The target is a DUF1844 domain-containing protein from Acidobacteriota.

Target sequence: MPPLPPATFEYLALSLRLQAEMQLGLYTGKEEGSVPPDLKGARQTIDLLGVLQEKTRGNLSLEEQRLLDNSLTELRFRYVQAAEKVNKKP

Starting minibinder sequence: SSLPRIALNPLRNFYQQLEARGEDSFEEFLEVIKGLIERLPLEEKEEFKELVKELLEEMGFSEEEIEEVVEELEEIIEEDESQ

The two are predicted to dock like this:
Amino acid sequence: MPPLPPATFEYLALSLRLQAEMQLGLYTGKEEGSVPPDLKGARQTIDLLGVLQEKTRGNLSLEEQRLLDNSLTELRFRYVQAAEKVNKKP
Amino acid sequence: SSLPRIALNPLRNFYQQLEARGEDSFEEFLEVIKGLIERLPLEEKEEFKELVKELLEEMGFSEEEIEEVVEELEEIIEEDESQ
């Protein structure tokens, strides 16, 4: 069994970020015919990160806050890109 | 950094979602694993490969499937080492 990472806010936030990135297809090239992105799941995961941002307001270190803010900014941008590609398919 | 260990549960969850949709899960899973290792600094790639091997064993992949994944990861590591 692989060892578990330490129980930190960084672990929680990064695990959600990675989950959303995978749901958006960010790790799998742009090959036609591949499994389409899970936009509904990605939106849910991004919204969960948003809930964490609200509930932790004023309680994060600078590095933790940057991780969360940067993750949400990037994921929201990539979500829009993925949604636009789905809308353009015939 | 803890990224190699942090990625394991997201990878497990991703594969389970692919499987539930009845898609060709293995090829998509392999592509995600390859995309992740490419993002890691070289000193973390070997750790990630070993962790992925353990994950695949726990998940019940065949020896042939595990060997294919490990070989592809080794190729990526070797390519990175020659730079």

All structures and outcomes here come from a structural model and are plausible predictions that no experiment has checked.

The first round takes the starting design as its baseline, the best design so far. What does R21T/L51E do, given that binder R21 in helix 1 grazes target V35, P36 and D38, and L51 in helix 3 rests on target P2? Predicted affinity decreases sharply. Neither new residue keeps a lasting contact, and binder E23 leaves target V35. Threonine may lack the reach, and glutamate may be a poor partner for a nonpolar proline, but the two effects cannot be separated.

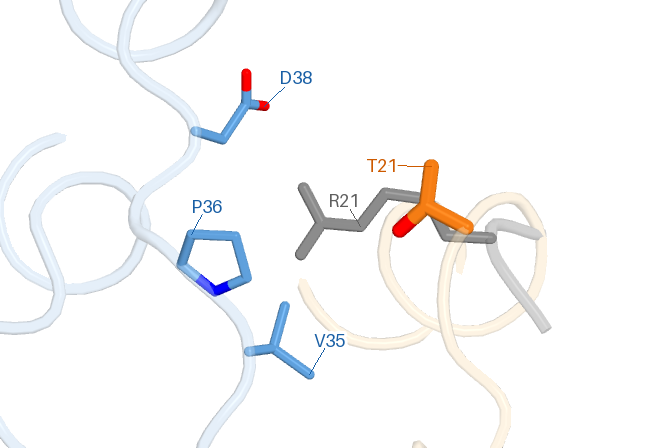
R21T near target V35, P36 and D38, with the old side chain gray, the new one orange and target residues blue. These views use one predicted model apiece and draw its polar contacts as dashes; some don't hold up in repeat predictions, and the text doesn't count them.

Binder E23, in a loop, lies against target V35. How does E23T fare? It is about level with the baseline by the score and is not kept. Threonine still meets V35, although binder R5 loses target P3. The glutamate's charge seems unnecessary beside a nonpolar valine.

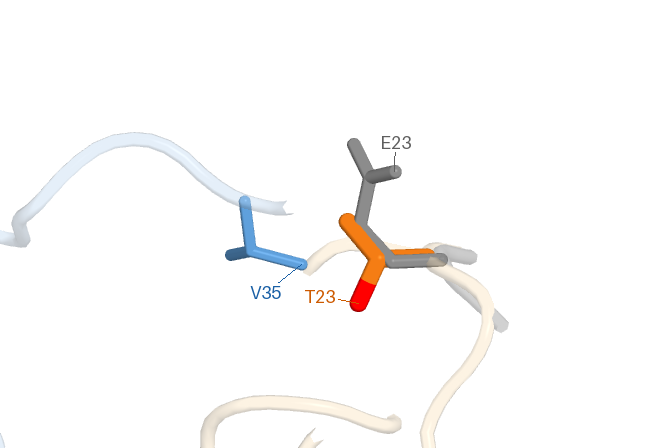
E23T beside target V35.

In helix 1, binder R5 covers target P3 and P5, while F14 sits against target M22. What follows from R5K/F14L? The variant is expected to be a weaker binder. K5 retains only P5, and L14 still meets M22. Other contacts shuffle: binder N13 gains a hydrogen bond to target Q19, but binder R39 loses its salt bridge to target E21. Both new side chains are smaller and may cover the target less well, though either could be responsible.

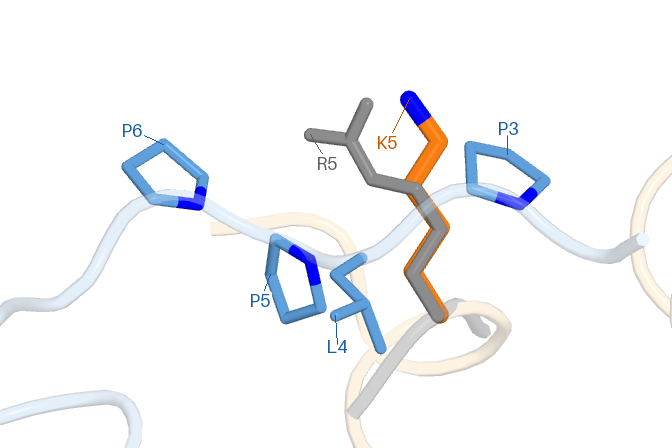
R5K with target P3, L4, P5 and P6.

What if binder E23, the loop residue touching target V35, undergoes the swap E23S? Predicted affinity is essentially unchanged, and the baseline stays. Serine has no persistent target contact, while binder V32 trades target Y27 for V35. Together with E23T, this suggests that position 23 contributes little.

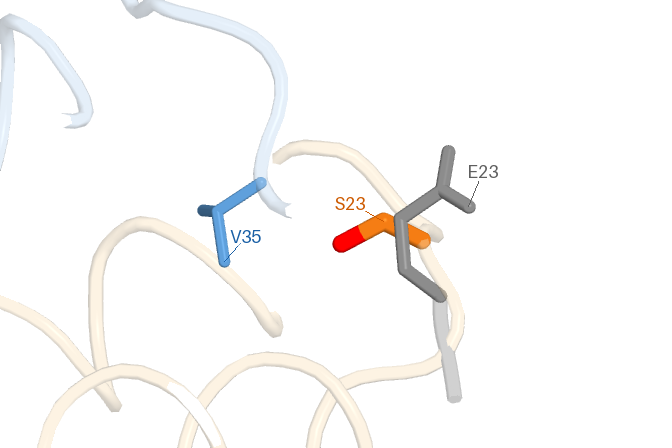
E23S and target V35.

Binder E31 in helix 2 only brushes target Y27 and T28. Does shortening it with E31D matter? The score hardly distinguishes the two designs, so the swap is set aside. Aspartate skims the same residues plus target S34, which also gains a hydrogen bond from binder E28. Keeping the charge at a loosely engaged position apparently changes little.

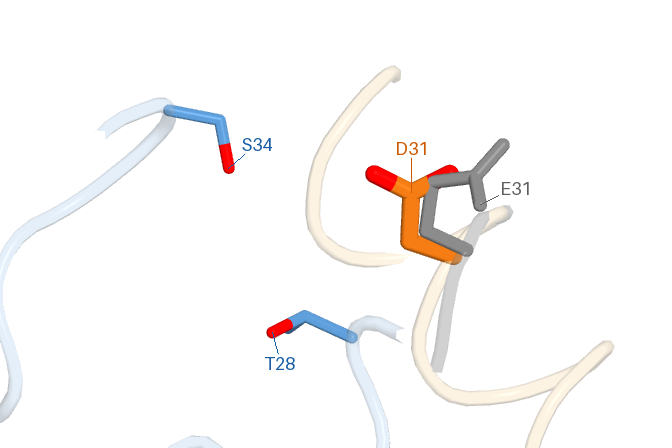
E31D near target T28 and S34.

Binder R39 in helix 2 forms a salt bridge with target E21 and both lies against and hydrogen-bonds to target Y27. What is the effect of R39Y? This design is inferior by the score. Tyrosine keeps none of those contacts. Arginine offers a flexible nonpolar stalk ending in a positively charged hydrogen-bond donor, a combination that a rigid, neutral ring probably cannot replace here.

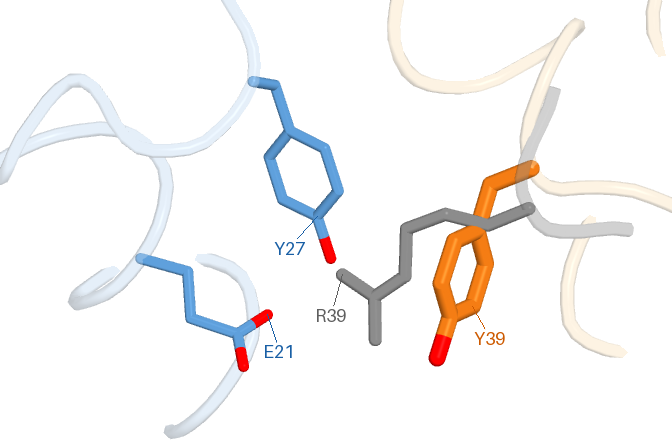
R39Y with target E21 and Y27.

Binder I6 in helix 1 nestles among target P5, Y11, L14 and S15, and binder R21 lightly contacts target V35, P36 and D38. How does I6K/R21F compare with the baseline? It is expected to be a far weaker binder. The model cannot place it reliably on the target, so its contacts are unknown. Putting a charge into the largely nonpolar pocket around I6 is a plausible cause, but R21F may contribute too.

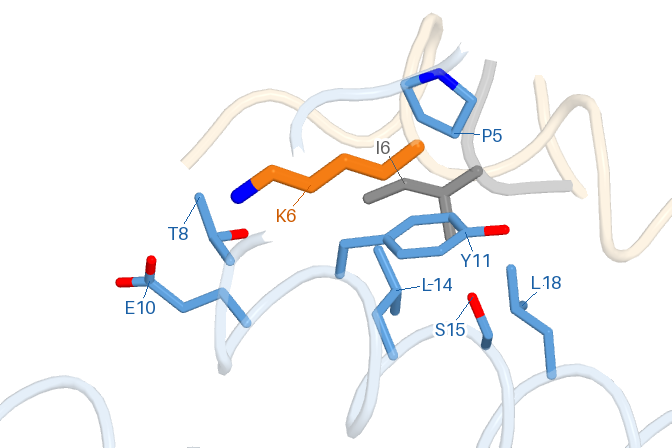
I6K amid target P5, T8, E10, Y11, L14, S15 and L18.

Binder G35 in helix 2 is just within reach of target Y27. What happens when G35F gives it a side chain? There is a large decrease in predicted affinity. The ring does meet Y27, and binder N13 gains a hydrogen bond to target Q19, but binder R39 loses all its contacts with E21 and Y27. Position 35 is one helical turn from R39, so glycine probably leaves room that the arginine and the target tyrosine need.

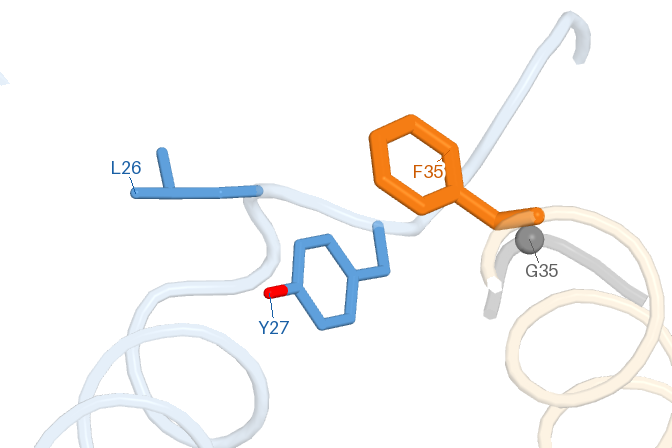
G35F next to target L26 and Y27.

Binder L11 in helix 1 contacts target M22, and E28 in helix 2 contacts target V35. Where does L11D/E28R lead? The pair is far inferior by the score, and no trustworthy binding arrangement emerges. Aspartate would put a charge against a greasy methionine, which is likely costly, although this round cannot distinguish that from the charge reversal at position 28.

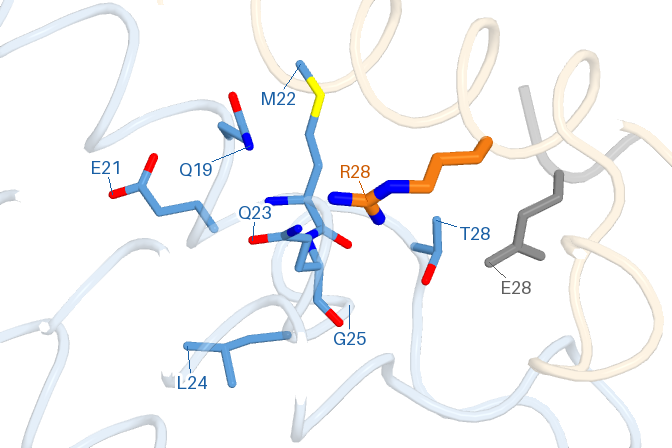
E28R, with the variant overlaid on the baseline pose, near target Q19, E21, M22, Q23, L24, G25 and T28.

In helix 1, binder L3 leans on target L18, and I6 fills the space among target P5, Y11, L14 and S15. What comes of L3M/I6M? Predicted affinity decreases. M3 keeps L18, while M6 exchanges S15 for target E10. Binder R5 loses target P3, and binder R39 loses its salt bridge and hydrogen bond. Flexible methionines may seat the helix less precisely than branched side chains, though neither swap is tested alone.

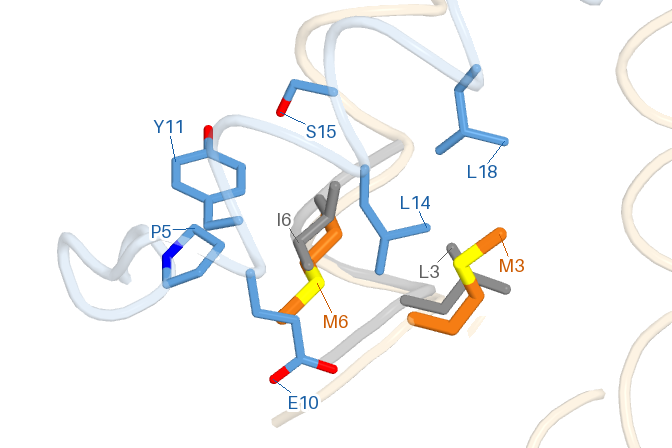
L3M/I6M with target P5, E10, Y11, L14, S15 and L18.

Binder E54 in helix 3 touches target P2. How does the design respond to E54A? It is expected to bind about as well as the baseline, which is retained. Alanine still reaches P2, though binder R5 slips off target P3. The contact probably needs only the part of the side chain nearest the backbone.

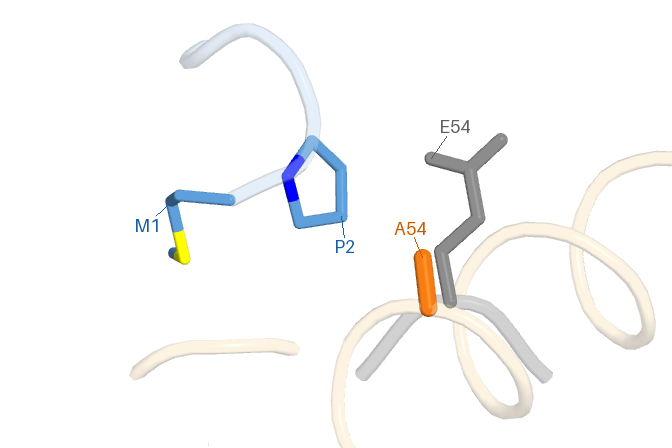
E54A near target M1 and P2.

Binder L11 lies against target M22. What does the single swap L11Y do? Predicted affinity decreases steeply, and the model finds no dependable way to dock the variant. Tyrosine is bulkier than leucine and carries a polar hydroxyl, so it may fit neither the interface nor the binder's own core. A need for a moderately sized nonpolar residue here would also fit the round containing L11D.

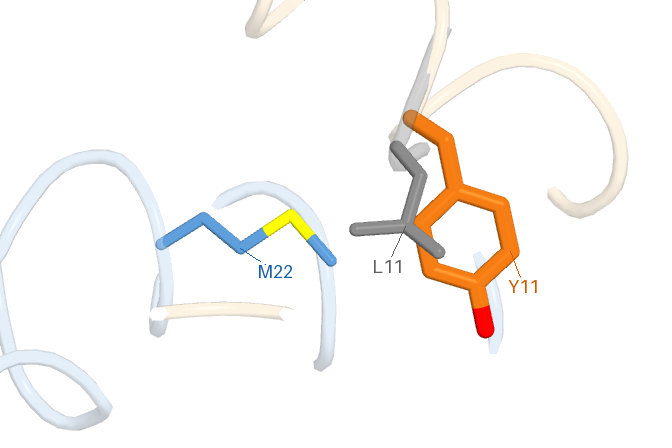
L11Y beside target M22, with the variant superimposed on the baseline pose.

Binder E58 in helix 3 meets target M1. What changes when E58Q removes its charge? By the score, next to nothing, and the swap is not adopted. Glutamine has nearly the same shape and keeps the M1 contact, which suggests that charge is unimportant here.

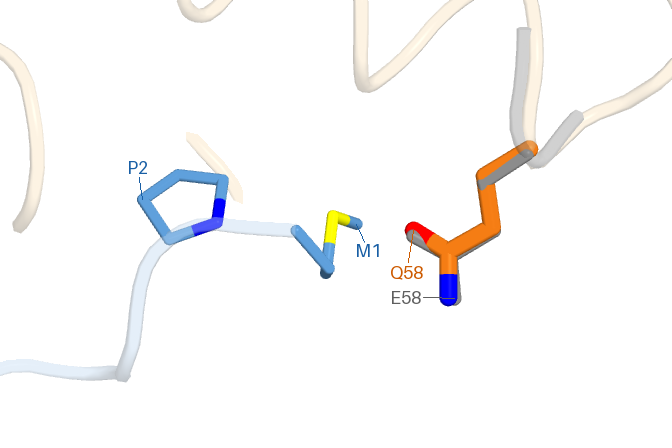
E58Q with target M1 and P2.

Binder A7 in helix 1 sits at the fringe of target L18 and M22, and binder R39 engages target E21 and Y27. How does A7M/R39W turn out? The result is expected to be a much weaker binder, and its position on the target is uncertain. Tryptophan may share tyrosine's shortcomings at position 39, and methionine may crowd the space beside L18 and M22. Their separate shares are unknown.

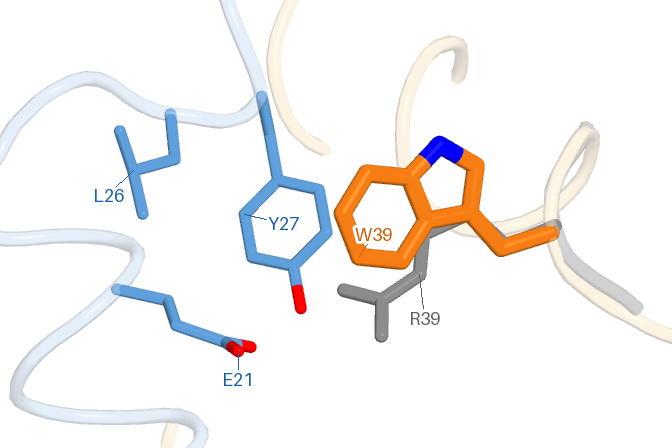
R39W near target E21, L26 and Y27, with the variant placed on the baseline pose.

Binder L36 in helix 2 supports target Y27. What is the consequence of L36W? The design is greatly inferior by the score. With no reliable model of the complex, there are no new contacts to inspect. The large indole ring probably overfills a space that leucine fits.

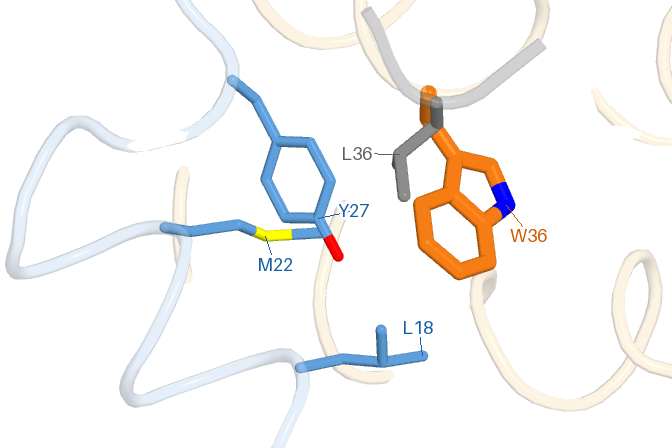
L36W with target L18, M22 and Y27.

Binder V32 in helix 2 touches target M22 and Y27. How does V32T, which replaces a methyl with a hydroxyl, compare? Predicted affinity increases, and this design becomes the baseline. Threonine has much the same branched shape and keeps both contacts. Binder R39 gives up its salt bridge to E21 and its hydrogen bond to Y27, bonding instead to the backbone of target L26. That rearrangement may help, but the contacts do not clearly explain the gain. They do suggest that the E21 salt bridge is dispensable.

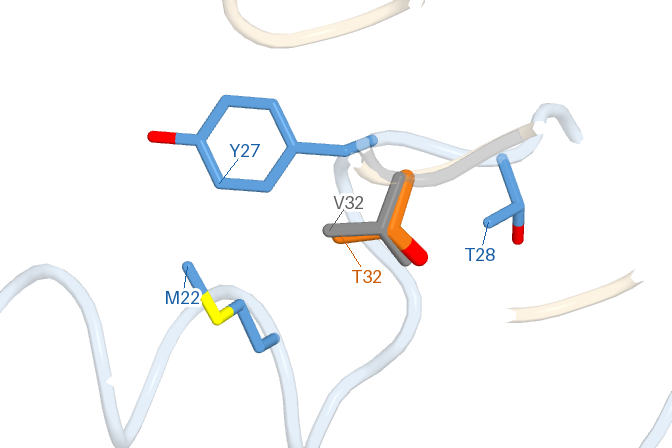
V32T with target M22, Y27 and T28.

In helix 2 of the baseline, which now carries V32T, binder E28 contacts target V35 and E31 contacts target T28. What does E28L/E31Q bring? The variant is expected to be a stronger binder, and both swaps are carried forward. L28 covers V35 and P36, a nonpolar pair that should suit leucine. Q31 lies against target K30 and hydrogen-bonds to the backbone of G29 and K30, including a bond between its own backbone and that of G29.

Elsewhere, binder E27 forms a salt bridge with target K30, binder E58 touches target M1, and binder R21 trades a hydrogen bond to the P36 backbone for a salt bridge with target D38. Helix 2 appears to engage this target loop more fully, though neither swap can be credited alone.

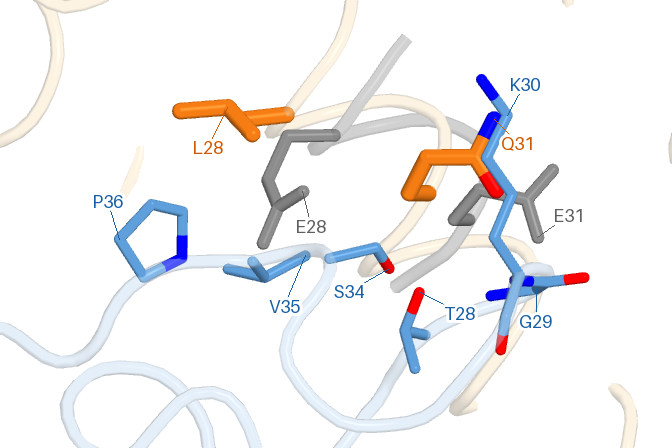
E28L/E31Q with target T28, G29, K30, S34, V35 and P36.

The best design overall carries E28L/E31Q/V32T. It is far superior to the starting design by the score, and its interface is predicted with confidence.

Final sequence: SSLPRIALNPLRNFYQQLEARGEDSFELFLQTIKGLIERLPLEEKEEFKELVKELLEEMGFSEEEIEEVVEELEEIIEEDESQ

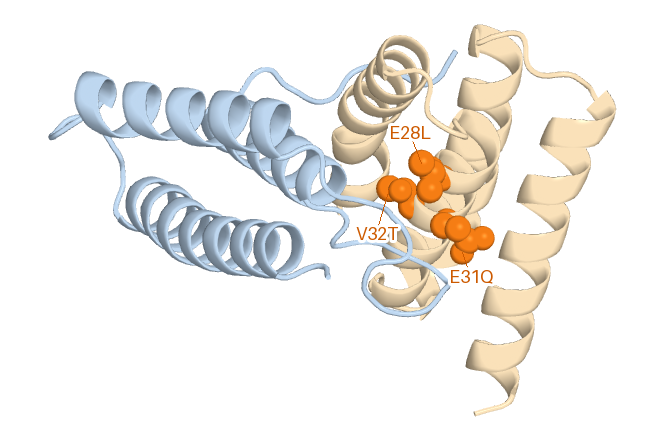
The whole final complex, with the target pale blue, the binder pale orange and side chains that differ from the start as orange spheres.

For this target, the predictions favor a closely fitted nonpolar face on binder helix 1. I6 sits among target P5, Y11, L14 and S15, L3 meets target L18, and P10, L11 and F14 gather around target M22. Binder N9 and Q17 add hydrogen bonds to target Y11 and Q23. The evidence is clearest for leucine at position 11, since the other helix 1 swaps came in pairs.

On helix 2, the predictions favor threonine at 32 and, around target Y27, glycine at 35, leucine at 36 and arginine at 39. Leucine at 28 and glutamine at 31 are favored together along the target loop from G29 to P36, with binder E27 and R21 supplying opposite charges for target K30 and D38. Binder L8 and L51 rest on target P2, while positions 23, 54 and 58 tolerate the smaller or neutral residues tried.

The main thing to avoid is a bulky aromatic ring at binder position 11, 35, 36 or 39, since each alone lowers predicted affinity. Charges at the nonpolar positions 6, 11 and 51 also look unfavorable, although that evidence comes only from paired swaps.